# Reshaping a minibinder against an SRPBCC domain

The starting design is a 75-residue minibinder with three helices. Helix 2 lies across the target's largely hydrophobic surface, with helix 1 alongside and helix 3 touching a loop. The target is an SRPBCC domain-containing protein from Phenylobacterium sp.

Target sequence: MTETRTETLADTRAVIVERTLSHPPAKVWRALTERDLLARWIMPNDFAAERGHSFAFRTEPSPHWKGVVHCEVLEIDPITRLVLRWGDGTPDEGGFVTTVAFTLTPDGAGAKLRMEQGPFTPDQEGNRKGAEFGWNRMMDNVAPVLADL

Starting sequence: QDEKIEEAIELLRMFLDFLKNGGGDPDSYFQFYFAFYWIKRFVKDLEDSSDSDDDDDIEELIELYEELDSLLKNQ

Folding the sequences together gives this model.
Amino acid sequence: MTETRTETLADTRAVIVERTLSHPPAKVWRALTERDLLARWIMPNDFAAERGHSFAFRTEPSPHWKGVVHCEVLEIDPITRLVLRWGDGTPDEGGFVTTVAFTLTPDGAGAKLRMEQGPFTPDQEGNRKGAEFGWNRMMDNVAPVLADL
Amino acid sequence: QDEKIEEAIELLRMFLDFLKNGGGDPDSYFQFYFAFYWIKRFVKDLEDSSDSDDDDDIEELIELYEELDSLLKNQ
Repeated sequence: MTETRTETLADTRAVIVERTLSHPPAKVWRALTERDLLARWIMPNDFAAERGHSFAFRTEPSPHWKGVVHCEVLEIDPITRLVLRWGDGTPDEGGFVTTVAFTLTPDGAGAKLRMEQGPFTPDQEGNRKGAEFGWNRMMDNVAPVLADL
Repeated sequence: QDEKIEEAIELLRMFLDFLKNGGGDPDSYFQFYFAFYWIKRFVKDLEDSSDSDDDDDIEELIELYEELDSLLKNQ
């Protein structure tokens, strides 16, 4: 097999945010897959735990943003992995589209939650930094949500 | 934490620069608007918890936020 170390991989970046949580993977999974829990740390939504389900996170519109993140469930493996399409709803028109992948692994009695969003090209550095800030703020709120359960 | 305030300031300066200088791909604004939603909440929390104007970093963050918010409303 020809191994390819292409410049294409070097031309994109991902945002990775990880948190170690004092809650078992099944409990953390609820925060990723229950609408009311997602609403507490991300936004109001119509998520359903079914591959192929299209949904959105929604907030109040502003002059330059409709307040909507368009999503689709691309992969779902219970208590292990959730992968979403995440973008502005125009993937076929060259609009903003990424994948957001959540991975859960056991960590003693708790869990490690890893989020990876990408790809970001070099000319999308503003988007990459915005995503990094936003995911860190949101994921700080996962533990508080779980503590209330 | 003061690190969160510094990170927010840096991000707002970058976003403001993008808007003023016609920065990058128009799609670059999508994740900025998403982050701005969270920055708005962060600023509100700081305002609610502060009784004084003696923290220079907090004052800078609020001023940057207000400038950016005003610019966005006028576009």

All structures and binding outcomes here are computed, with nothing measured. Mutations always refer to the binder. Each design is made from, and compared with, the current lead, initially the starting design.

## A8S/F18Y/Y33F

What follows from adding two hydroxyls and removing another? A weaker binder is expected. S8 and F33 keep their predecessors' contacts, but Y18 loses steady contact with the target's G126, a possible cause.

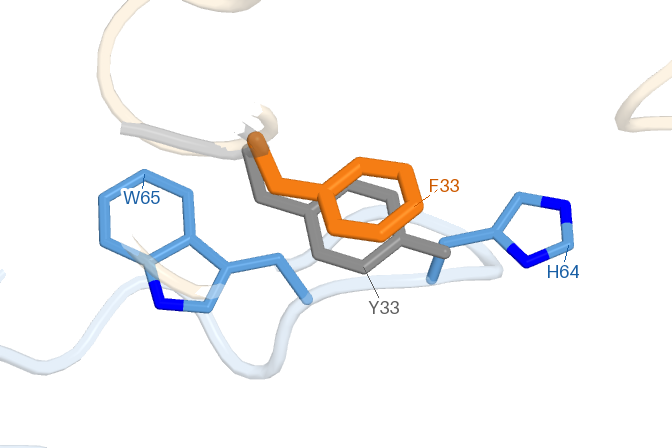
Y33F beside the target's H64 and W65, with the old side chain gray, the new one orange and target residues blue. Throughout, dashed lines are the polar contacts of just the one model drawn; a bond that most other predictions lack is treated as absent in the text.

## E7D/F30Y/I39N

How does a more polar helix 2 fare, with a shorter acid in helix 1? Binding is far less likely, by the model. No reliable placement emerges. The original F30 nestles among the target's W65, V69 and F96, and I39 meets its F133, so added polarity may be costly there.

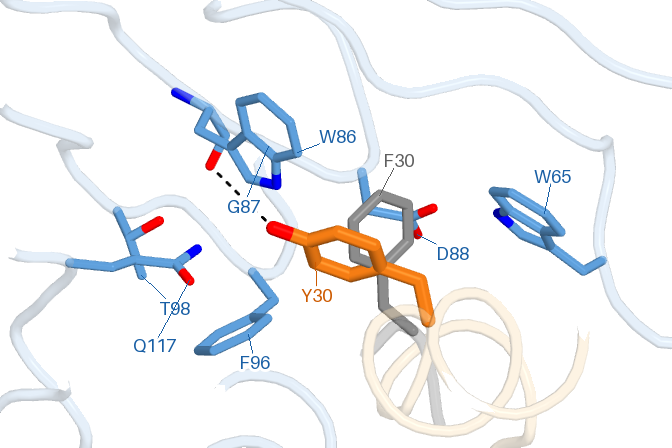
F30Y near the target's W65, W86 and F96.

## E7Q/M14F/F30L

What if a ring leaves position 30 and appears at 14, while 7 loses its charge? Predicted binding is about the same. Q7 gives up the salt bridge to the target's R137 and L30 loses its V69, while F14 extends from its K129 to E125 and G126. These shifts may cancel.

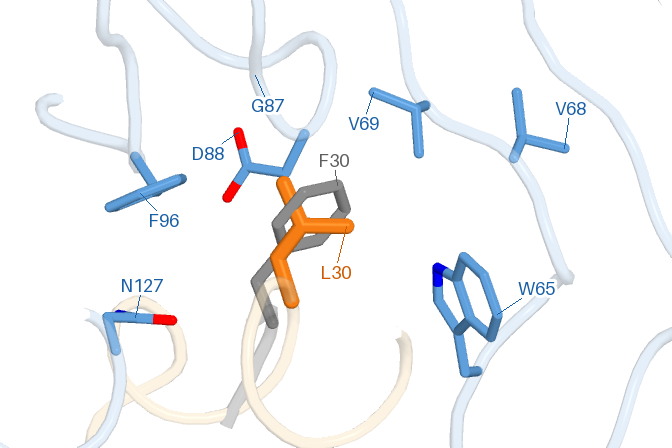
F30L near the target's W65, V69 and F96.

## F32L/W38L

What happens when two helix 2 aromatics become leucines? The design is expected to be a stronger binder and becomes the current lead. L32 still touches the target's G126, while L38 trades the target's W41, I42 and M138 for G134. Glycines expose the target's helix backbone, where compact side chains may settle more closely.

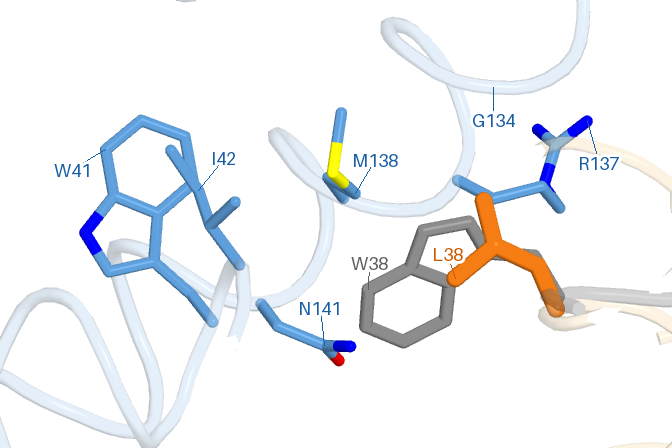
W38L near the target's I42, G134 and M138.

## D27N/L38Y

How do a loop amide and a ring at 38 compare? This design is less likely to bind, by the model. N27 removes a likely repulsion with the target's D88. Y38 hydrogen-bonds to the target's I42 backbone and reaches M138, but leaves G134. Despite the apparent gains, the ring may fit less well.

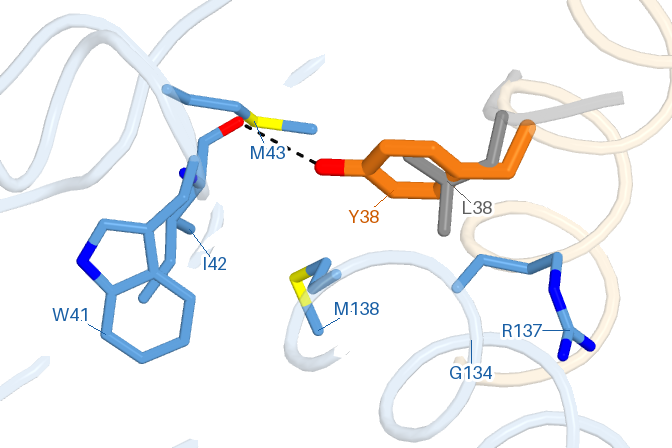
L38Y near the target's I42, G134 and M138.

## Y29R/L32F

What about arginine in the loop and phenylalanine back at 32? The expected result is a weaker binder. R29, like the tyrosine, only grazes the target's N127, and F32 still meets its G126. The binder's Q31 loses the target's G130, hinting that added bulk disturbs the fit.

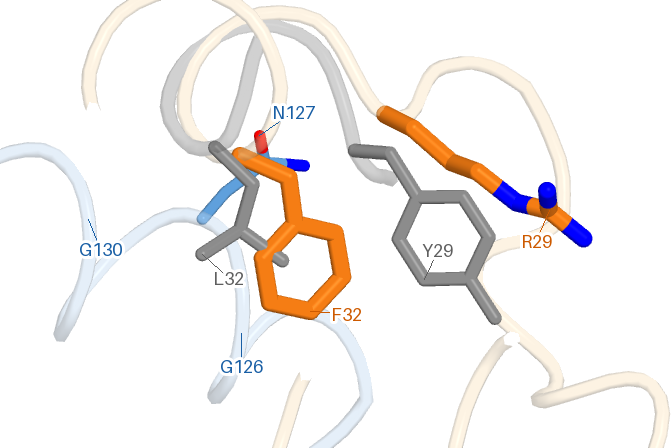
L32F and Y29R near the target's G126, N127 and G130.

## K4R/Q75K

Do these mutations near the chain ends matter? Expected binding hardly changes. R4 rests against the target's R137 but lacks the lysine's salt bridge to its D140, suggesting that bridge is dispensable. Position 75 has no steady contact either way.

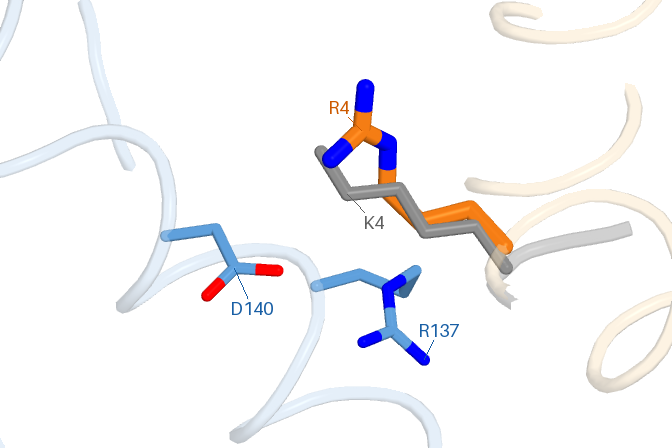
K4R beside the target's R137 and D140.

## L11T/Q31Y/I39W

What comes of shrinking position 11 while enlarging 31 and 39? The design is expected to be a much weaker binder. The model cannot place it confidently. In the current lead, Q31 hydrogen-bonds to the target's W86, and L11 and I39 touch its F133. Tyrosine may not fit the glutamine's pocket, though any of the three could be responsible.

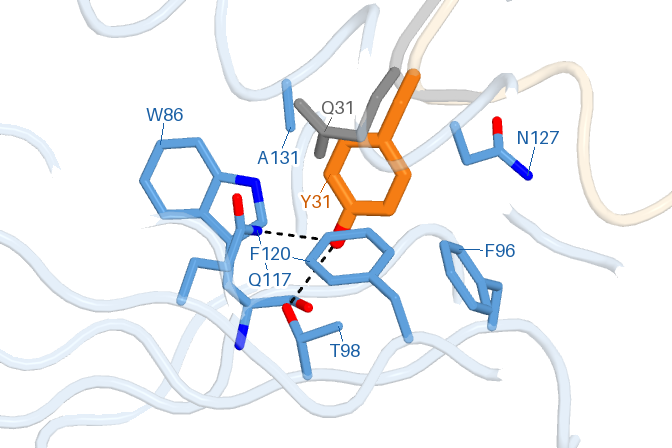
Q31Y near the target's W86, F96 and Q117.

## Y37L/L72F

How does the model treat a ring removed at 37 and added at 72? It finds binding less likely. F72 preserves the contacts with the target's H64, whereas L37 keeps the target's W65 but loses T59. Leucine may be too short to span both.

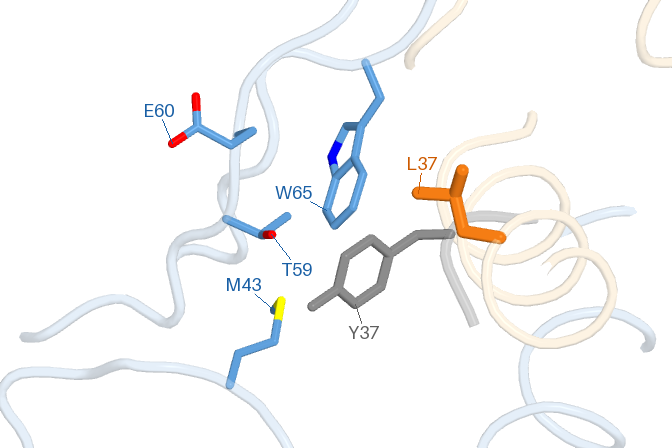
Y37L near the target's M43, T59 and W65.

## L11M/F34I

What do these two hydrophobic exchanges bring? A stronger binder is expected, and it becomes the current lead. M11 keeps the target's F133 but drops K129, and I34 keeps its W65 while exchanging M43 and M138 for V69. The binder's Q31 gains a hydrogen bond to the target's Q117, so a smaller residue at 34 may help seat helix 2.

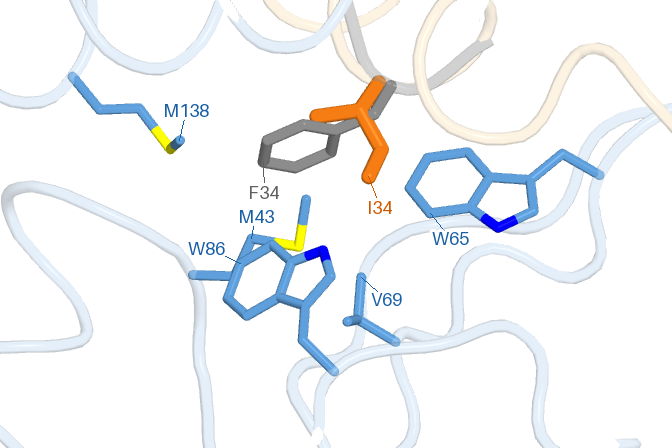
F34I near the target's M43, W65 and V69.

## A8P/L32F

What is the effect of proline in helix 1 with phenylalanine at 32? The design is expected to bind more weakly. P8 still touches the target's F133, and F32 adds its G130, so these contacts offer little explanation. Proline can distort a helix, and this is another setback involving L32F.

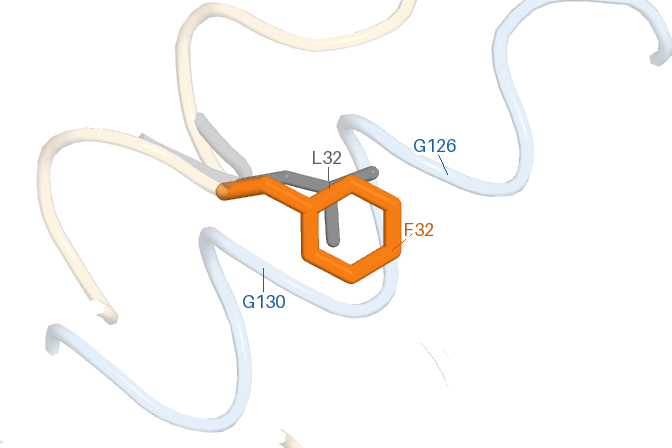
L32F beside the target's G126 and G130.

## I5E/E7Q/Y33V

How does valine at 33 fare with two helix 1 mutations? By the model, the design is much less likely to bind. Q7 hydrogen-bonds to the target's R137, but E5 makes no steady contact and V33 loses the target's H64, keeping only W65. Valine's short reach and poor helix propensity may contribute, as may the new charge at 5.

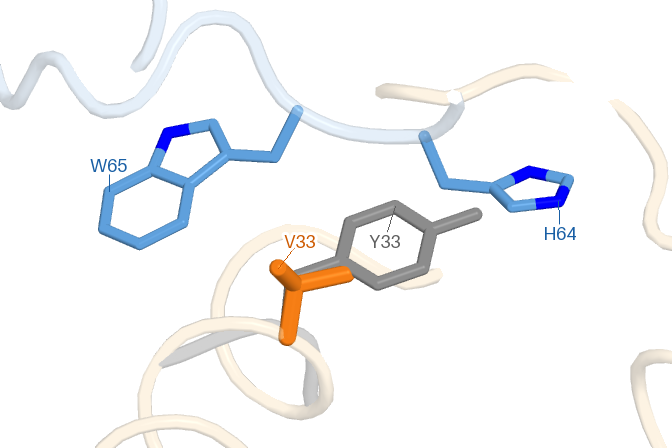
Y33V beside the target's H64 and W65.

## M14Y/Y29N/Y33L

What if tyrosine arrives at 14 and leaves 29 and 33? Binding is more likely, by the model, making this the current lead. Y14 adds the target's G126 to K129, N29 hydrogen-bonds to its N127 backbone, and L33 retains both H64 and W65 there. The binder's P26 and D27 also engage the target's H64. A better-anchored loop is plausible, though no mutation can be credited alone.

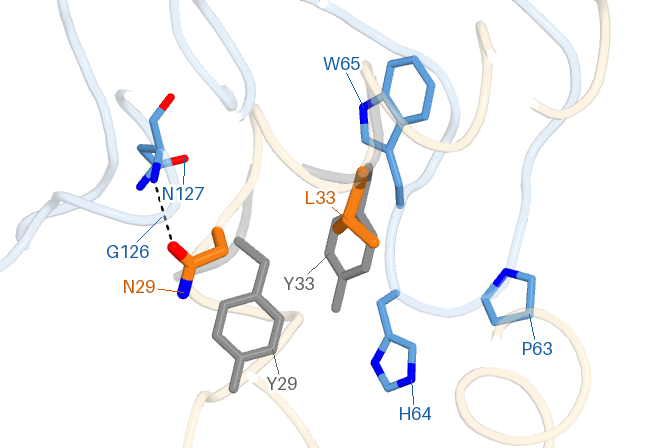
Y33L and Y29N near the target's H64, W65 and N127.

## K4Q/E7D/A8S

Does reworking the start of helix 1 make a difference? The design is about as likely to bind, by the model. Q4 loses both the salt bridge to the target's D140 and the like-charge pairing with its R137. S8 hydrogen-bonds to that arginine, while D7 remains peripheral. This edge seems tolerant.

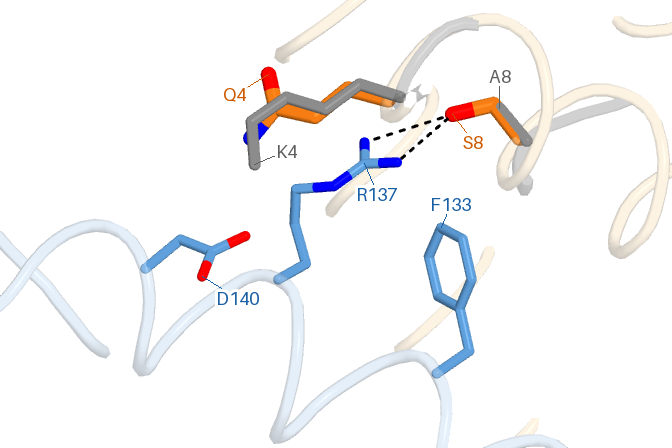
K4Q and A8S near the target's F133, R137 and D140.

## K4Q/F30L/Q31E

What happens when K4Q accompanies mutations at the start of helix 2? Predicted strength stays level. Q4 again forgoes the salt bridge, and L30 preserves the phenylalanine's contacts. E31 keeps the hydrogen bonds to the target's W86 and Q117, presumably because glutamate shares glutamine's reach and also accepts hydrogen bonds.

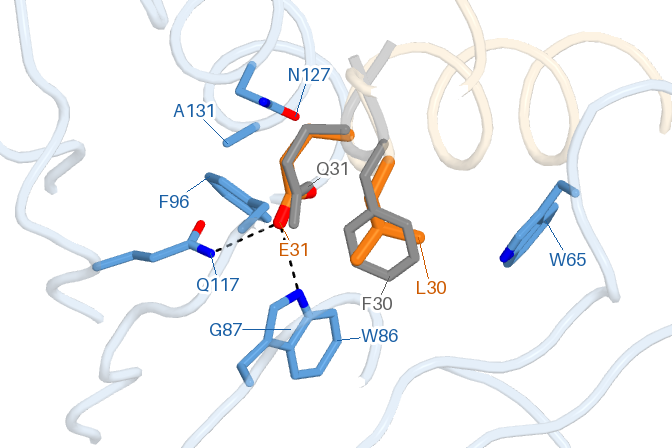
F30L and Q31E near the target's W86, F96 and Q117.

## F30Y/Q31N

How about a hydroxyl at 30 and a shorter amide at 31? A weaker binder is expected. Y30 bonds to the target's W86 backbone but leaves W65 and V69. N31 bonds to the target's N127 backbone but loses W86, Q117 and F96. The new bonds apparently cannot replace the original anchoring.

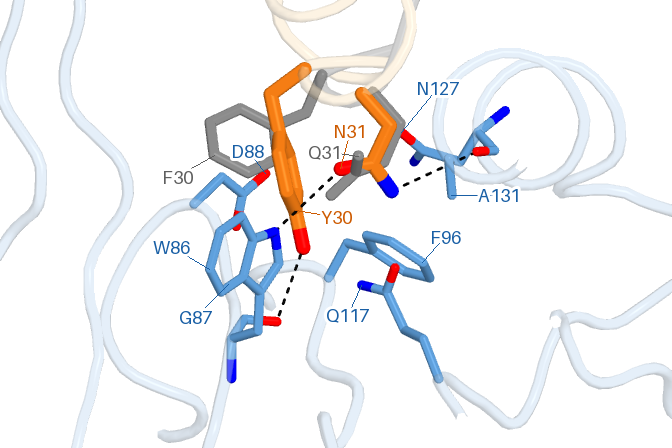
F30Y and Q31N near the target's W86, Q117 and N127.

## D27K/Q31E

What does reversing the charge at 27 do alongside Q31E? Expected binding is essentially unchanged. K27 touches the target's H64 without the aspartate's hydrogen bond, and the binder's N29 loses its backbone bond to the target's N127. E31 retains the glutamine's network, which may matter more.

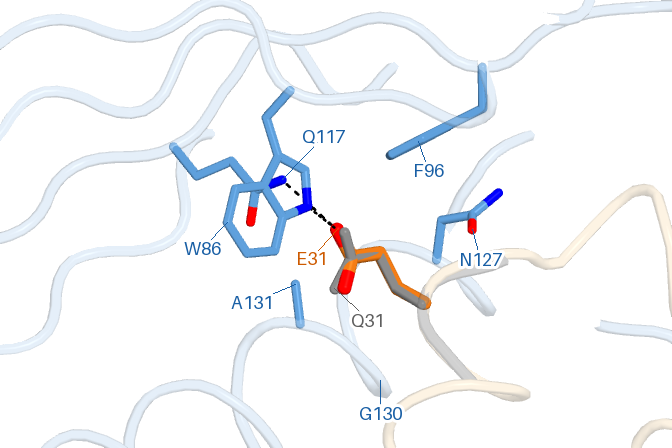
Q31E near the target's W86, Q117 and N127.

## E7D/F42H

Do a shorter acid at 7 and histidine at 42 shift the prediction? Binding is expected to stay much the same. H42 turns a glancing contact with the target's R137 into a hydrogen bond, while D7 stays marginal. Such an edge bond may gain little over bonding to water.

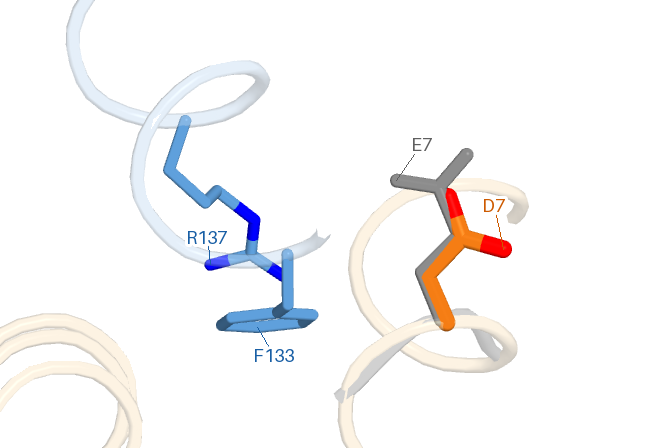
E7D near the target's F133 and R137.

## What this target wants

The best design carries F32L/W38L, L11M/F34I and M14Y/Y29N/Y33L. It has a confidently predicted interface and is expected to be a far stronger binder than the start.

Final sequence: QDEKIEEAIEMLRYFLDFLKNGGGDPDSNFQLLIAFYLIKRFVKDLEDSSDSDDDDDIEELIELYEELDSLLKNQ

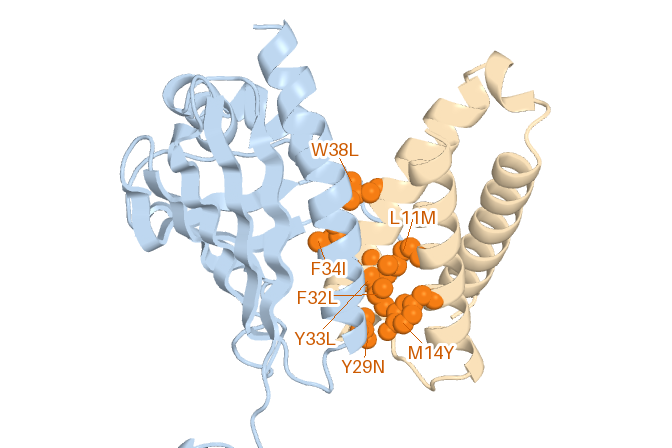
The final complex, with the target pale blue, the binder pale orange and side chains that differ from the start as orange spheres.

The predictions favor an interface carried by helix 2. Position 30 suits phenylalanine or leucine against the target's W65 and F96, and 31 suits glutamine or glutamate, long enough to bond with its W86 and Q117. Leucines at 32, 33 and 38 and isoleucine at 34 are favored over the starting aromatics. Tyrosine remains useful at 37, spanning the target's T59 and W65.

Around this core, the predictions favor M11 and I39 against the target's F133, Y14 beside its K129, and N29 near its N127. Charges at binder positions 4 and 7 appear negotiable.

The predictions discourage tyrosine at 30, tyrosine or asparagine at 31, rings at 32 or 38, valine at 33, asparagine or tryptophan at 39, and proline at 8. Each was tried alongside other mutations, so these cautions are inferences.